The nanobody covered a patch of helix and loop on its target, a nucleotidyltransferase domain-containing protein from Chloroflexota. The helix offered a largely hydrophobic face, while the neighbouring loops presented an isoleucine among several aspartates.

Target sequence: MSRTVTMSDASRVAYWQQRQVEVKKRNQGLAKQARQDARQIAAFLAKHYGVQKVVLFGSLATGPFTADSDIDLAVAGLPVADFFQAYGELMALSDFIIDLKPLEKVDPHFYQRVMTQGEVIYEAIHSG

Starting nanobody: EVQLVESGGGLVQAGGSLRLSCVASGITIAGNLMAWYRQPPGNERDWVATIKNSRTKYADSVKGRFTVSRDNAKNTLYLQMNSLEPEDTATYYCWDRKNNIWGQGTLVTVSS

Numbering is sequential along each chain and follows no antibody scheme. At the outset, the binder's Tyr37, Trp47, Thr50, Ala59, Asp60, Trp95 and Arg97 lay along the target helix from Phe84 to Ala92. Leu33 of CDR1 and Lys52, Arg55 and Lys57 of CDR2 faced the loops.

Structures were computed, and every effect on binding was judged from the modelled interface, with nothing measured. Each mutant was made from and compared with the reference, the best design up to that point.

## Mutant 1: position 33

Leu33Lys, in CDR1, weakened predicted binding. The leucine had rested against the target's Asp95, so a lysine might have formed a salt bridge, but the mutant could not be placed reliably on the target. A nearby acid was apparently not enough to make a positive charge useful here.

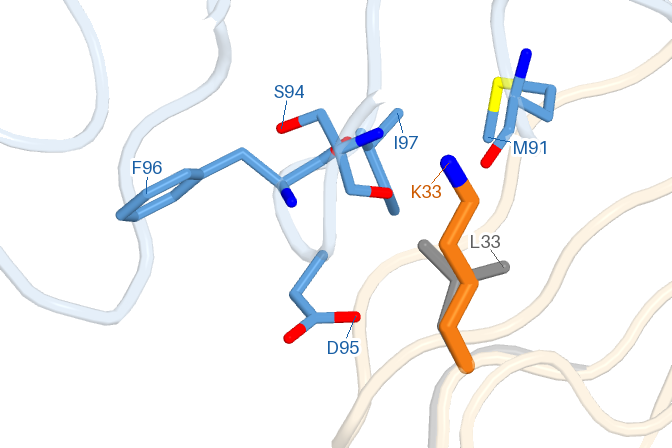
Leu33Lys overlaid on the reference pose, with the old side chain gray, the new one orange, and target residues including Met91, Asp95 and Ile97 blue. Each close-up shows one of several predicted models, with close polar atoms joined by dashes; only those that persist from model to model count as bonds in the text.

## Mutant 2: position 57

Lys57Arg, in CDR2, gave a better predicted binder and became the reference. Arginine kept the salt bridge to the target's Asp70 and the contact with Ile97, though not that with Asp99. Elsewhere, the binder's Leu33 reached target Ile97, Trp47 met Phe84, and Arg97 gained a hydrogen bond to the Ser94 backbone. The broad guanidinium group may have suited an acid beside a hydrophobic residue better than lysine's amine did.

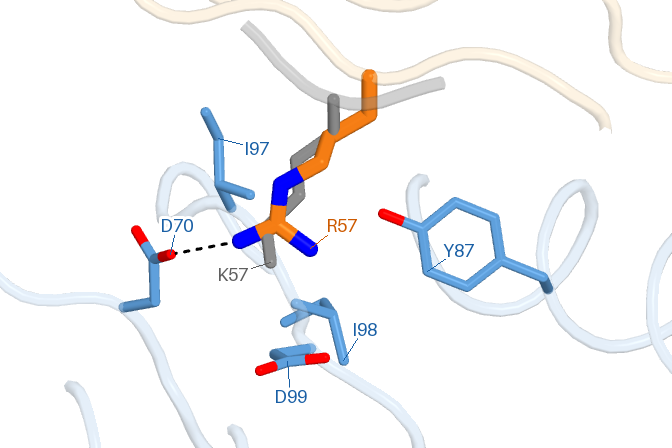
Lys57Arg with the target's Asp70, Ile97 and Asp99.

## Mutant 3: positions 55, 57 and 97

With Arg55Leu/Arg57Thr/Arg97His, predicted affinity fell sharply. Both CDR2 arginines had paired with the target's Asp70, while Arg97 in CDR3 had paired with Asp95 and hydrogen-bonded to the backbone around the helix end. No dependable pose remained, plausibly because so much charge complementarity went at once.

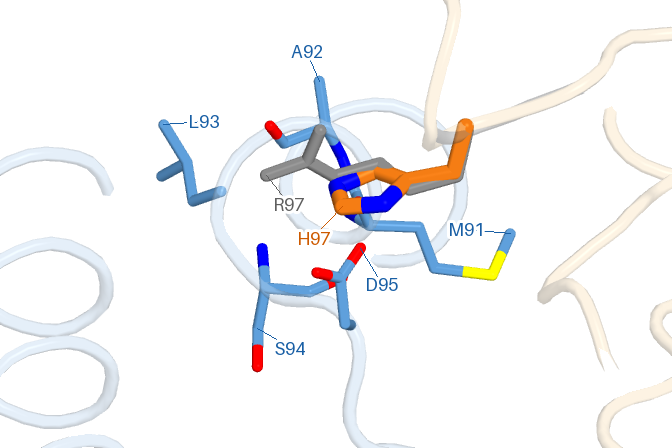
Arg97His overlaid on the reference pose, beside target residues Met91 to Asp95.

## Mutant 4: position 33

Leu33Ile was predicted to diminish binding greatly. Leucine had lain against the target's Ile97, and its isomer left the binder's placement uncertain. Since hydrophobicity hardly changed, shape was the likelier cause: isoleucine branches next to the backbone and may have fitted poorly.

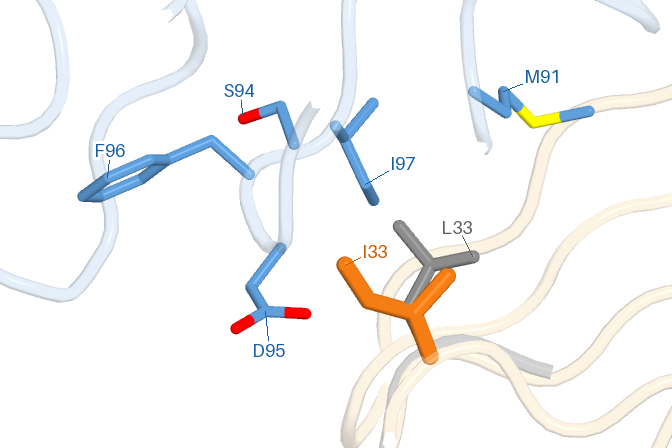
Leu33Ile superimposed on the reference pose, near the target's Met91, Asp95 and Ile97.

## Mutant 5: positions 33, 50 and 55

Leu33Val/Thr50Leu/Arg55Asn made a far poorer predicted binder. Leu33 had touched the target's Ile97, Thr50 in CDR2 had touched Met91, and Arg55 had held Asp70 and the Asp68 backbone. The mutant had no convincing binding mode. Valine branches as isoleucine does, and asparagine lacks arginine's reach and charge, but the effects could not be separated.

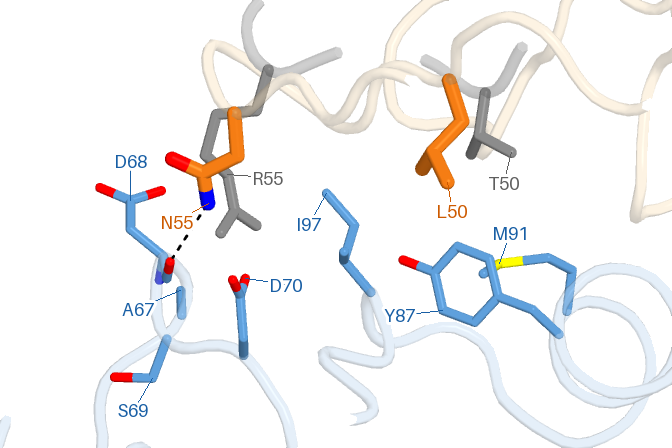
Arg55Asn and Thr50Leu with the target's Asp68, Asp70, Met91 and Ile97.

## Mutant 6: positions 52, 55 and 97

Predicted binding was much weaker for Lys52Arg/Arg55Tyr/Arg97Gly. Each original residue had hydrogen-bonded to the target backbone, Lys52 doing so at Asp95. The new complex was too uncertain to interpret, although neither tyrosine nor glycine could have preserved the salt bridges to the target's Asp70 and Asp95.

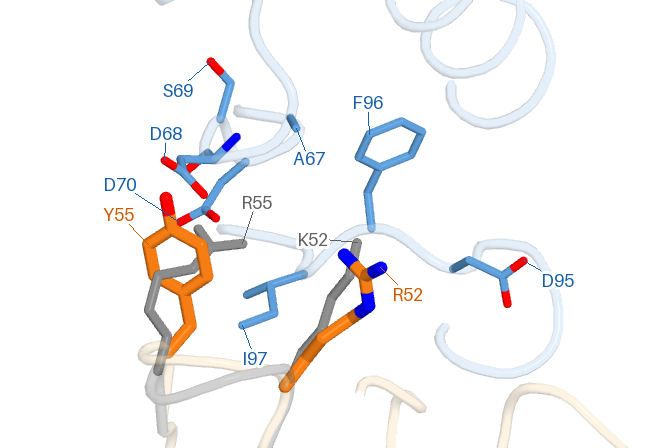
Arg55Tyr and Lys52Arg laid onto the reference pose, with the target's Asp68, Asp70 and Asp95.

## Mutant 7: positions 33, 55 and 57

Leu33Ile/Arg55His/Arg57Ser lowered predicted affinity steeply. All the replaced side chains had touched the target's Ile97, and the arginines had also engaged Asp70. No reliable arrangement emerged. Because Leu33Ile had been very damaging alone, this said little about the arginines themselves.

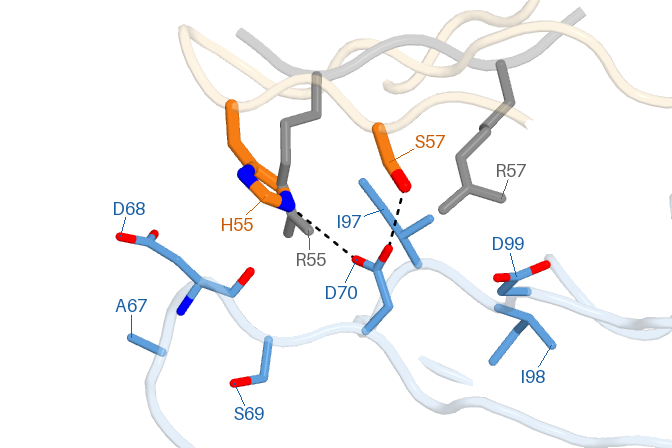
Arg55His and Arg57Ser with the target's Asp68, Asp70 and Ile97.

## Mutant 8: positions 57 and 59

The CDR2 pair Arg57Tyr/Ala59Tyr left predicted binding far weaker. Arg57 had bridged to the target's Asp70, and Ala59 had sat against Phe84. Loss of the salt bridge was a plausible cause, but without a trustworthy pose neither ring's fit could be assessed.

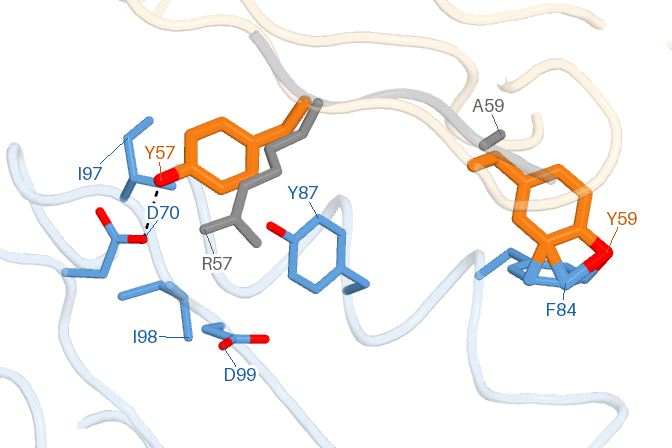
Arg57Tyr and Ala59Tyr with the target's Asp70, Phe84, Tyr87 and Ile97.

## Mutant 9: positions 33 and 50

Predicted affinity rose with Leu33Met/Thr50Met, and both mutations were carried forward. Previously Leu33 had contacted the target's Ile97 and Thr50 its Met91; now each methionine touched both. These flexible, unbranched side chains seemed to join helix and loop into one hydrophobic patch, although neither was tested alone. Binder Arg55 and Arg97 lost their packing against target Asp68 and Ala92, respectively, but kept their hydrogen bonds.

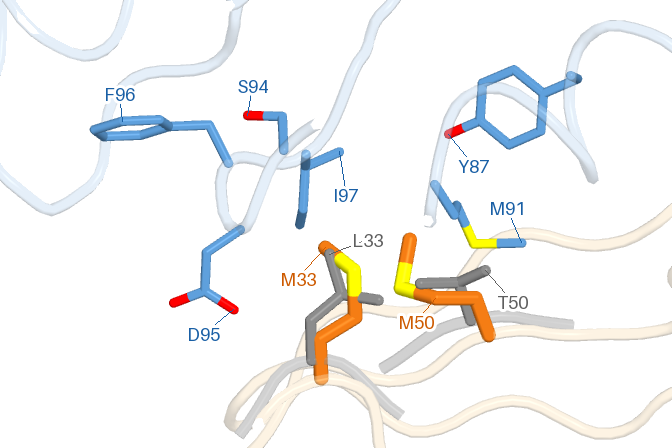
Leu33Met and Thr50Met with the target's Tyr87, Met91 and Ile97.

## Mutant 10: positions 35, 55 and 59

Ala35Tyr/Arg55Tyr/Ala59Val was a much poorer predicted binder than the new reference. Ala35 in CDR1 had only grazed the target's Met91, Ala59 had met Phe84, and Arg55 had gripped the loop bearing Asp68 and Asp70. The mutant found no clear seat, perhaps through losing that grip, perhaps through added bulk against the helix.

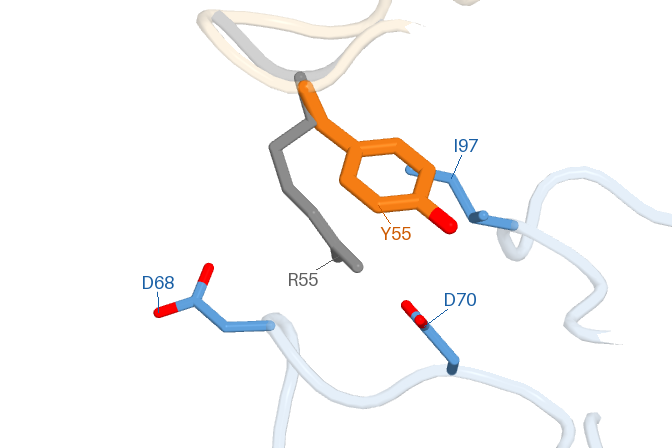
Arg55Tyr overlaid on the reference pose, with the target's Asp68, Asp70 and Ile97.

## Mutant 11: positions 55, 58 and 97

Arg55Phe/Tyr58Leu/Arg97Tyr was predicted to diminish binding severely. Tyr58 in CDR2 had merely brushed the target's Phe84, whereas the arginines had made salt bridges to Asp70 and Asp95. Exchanging them for uncharged rings was the more obvious suspect, though the modelled complex was too doubtful to confirm it.

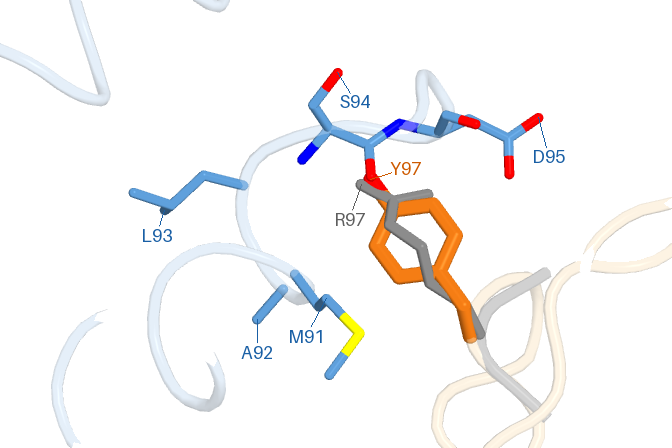
Arg97Tyr superimposed on the reference pose, beside target residues Met91 to Asp95.

## Mutant 12: positions 58, 59 and 97

For Tyr58Arg/Ala59Ile/Arg97Ile, predicted affinity dropped a long way. The first two mutations altered the surface facing the target's Phe84, and the third removed the charged group that had engaged Asp95. The binder's position was left unresolved, so contacts could not single out a cause.

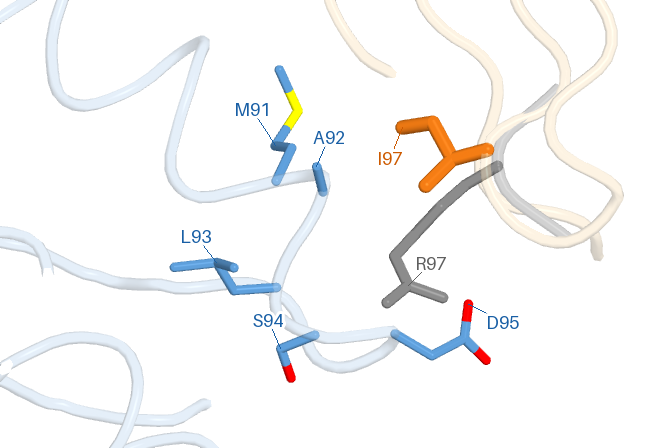
Arg97Ile laid onto the reference pose, beside target residues Met91 to Asp95.

## Mutant 13: positions 32, 50 and 97

Asn32Asp/Met50Thr/Arg97Lys greatly weakened predicted binding. Asn32 in CDR1 had made no lasting contact, but an aspartate there may have been repelled by the acidic loops. Threonine shortened the side chain that had spanned the target's Met91 and Ile97, and lysine kept Arg97's charge with less hydrogen-bonding capacity. With no credible pose, any of these could have contributed.

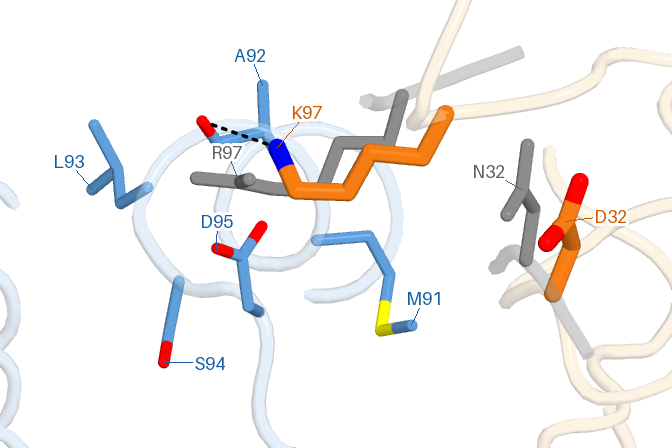
Arg97Lys and Asn32Asp with target residues Met91 to Asp95.

## Mutant 14: positions 55, 59 and 97

Arg55Lys/Ala59Thr/Arg97Thr produced a poorer predicted binder. Lys55 still touched the target's Ile97 but held neither Asp68 nor Asp70, Thr59 made no consistent contact, and Thr97 only skimmed Gly88.

The nanobody shifted, bringing its Tyr37 and Trp102 onto target Phe84 and its Trp95 onto Tyr87. Meanwhile Trp47 left Phe84 and Tyr87, and Tyr37 lost its hydrogen bond to the Gly88 backbone. The new aromatic contacts apparently did not repay the losses.

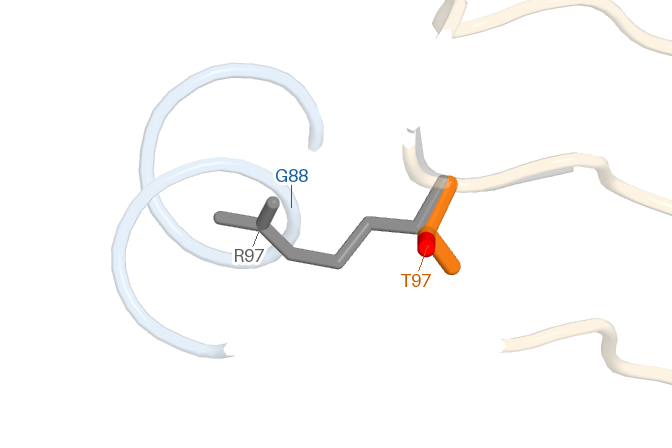
Arg97Thr near the target's Gly88, with the old binder laid onto the new pose.

## Mutant 15: positions 35, 59 and 97

Ala35Met/Ala59Trp/Arg97Val was predicted to boost binding and became the reference. The alanines had lain by the target's Met91 and Phe84, respectively; in a shifted pose, Met35 and Trp59 both pressed against Tyr87. Val97 rested on Met91, giving up arginine's backbone hydrogen bonds and its salt bridge to Asp95.

In the binder's framework, Tyr37 and Arg45 gained contact with target Phe84, and Trp47 hydrogen-bonded to that residue's backbone. Tyr37 lost its bond to Gly88, Trp47 left Met91, and Asp60 left Phe84. Fuller hydrophobic coverage of the helix probably outweighed the lost polar contacts, but no single mutation could be credited.

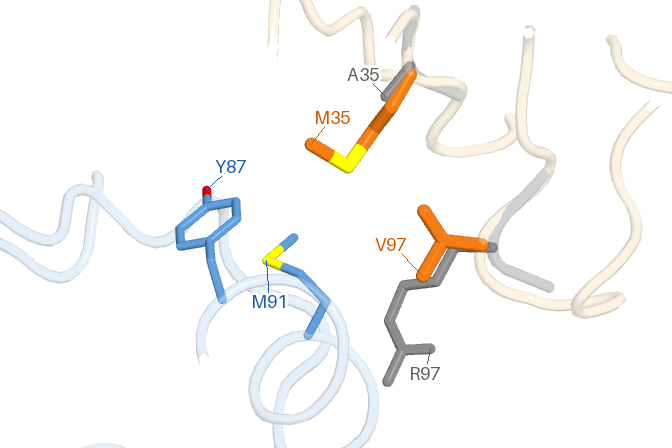
Arg97Val and Ala35Met with the target's Tyr87 and Met91, the old binder laid onto the new pose.

## Mutant 16: position 57

With Arg57Ala, predicted affinity fell heavily. Alanine kept neither the salt bridge to the target's Asp70 nor the packing against Ile97, and a new contact between binder Lys52 and target Asp95 did not compensate. As a lone mutation, it gave the clearest evidence that this arginine mattered.

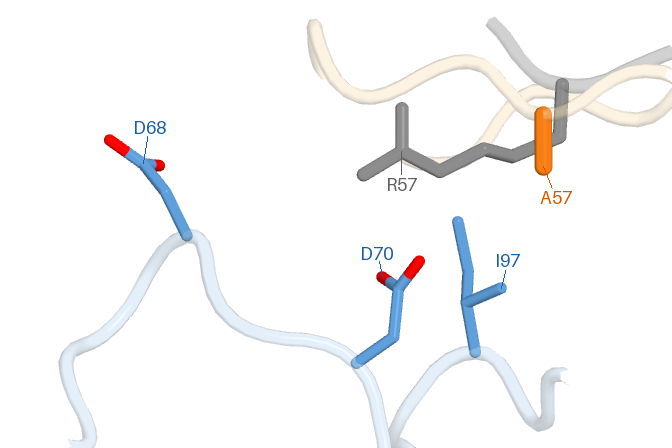
Arg57Ala with the target's Asp68, Asp70 and Ile97.

## The final design and the target's preferences

The best design was mutant 15, a far better predicted binder than the start, although confidence in its modelled interface was only moderate. It carried Leu33Met/Ala35Met/Thr50Met/Lys57Arg/Ala59Trp/Arg97Val.

Final nanobody: EVQLVESGGGLVQAGGSLRLSCVASGITIAGNMMMWYRQPPGNERDWVAMIKNSRTRYWDSVKGRFTVSRDNAKNTLYLQMNSLEPEDTATYYCWDVKNNIWGQGTLVTVSS

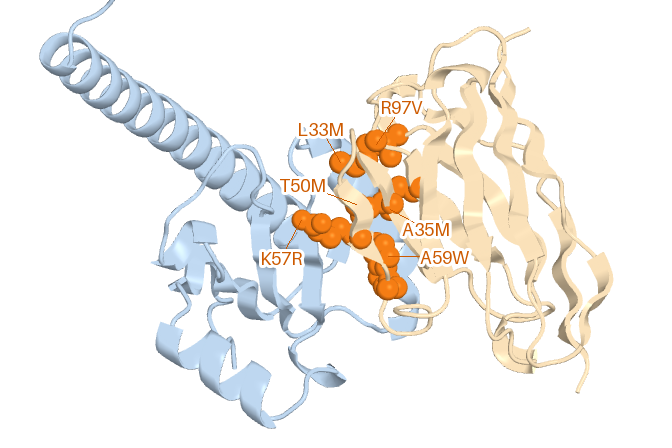
The final complex, with the target pale blue, the binder pale orange, and side chains that differ from the start as orange spheres.

Against the target's acidic loops, the predictions favored long, basic side chains in CDR2: Arg57 on Asp70, Arg55 on Asp70 and the Asp68 backbone, and Lys52 on the Asp95 backbone. The case for Arg57 was direct. Every mutant lacking Arg55 or Lys52 also fared worse, but always carried other changes.

Over the target's Tyr87, Met91 and Ile97, they favored hydrophobic side chains, introduced in groups: methionines at binder positions 33 and 50, then Met35 with Trp59 and Val97. The binder's Tyr37, Arg45, Trp47 and Trp95 completed the cover around target Phe84 and Gly88.

The predictions argued against lysine or a β-branched residue at position 33, and against trading the CDR2 arginines for short or aromatic side chains. Arg97 proved dispensable only alongside new packing on the helix. Overall, they favored a binder that covered the helix with hydrophobic side chains while keeping its arginines on the target's Asp70.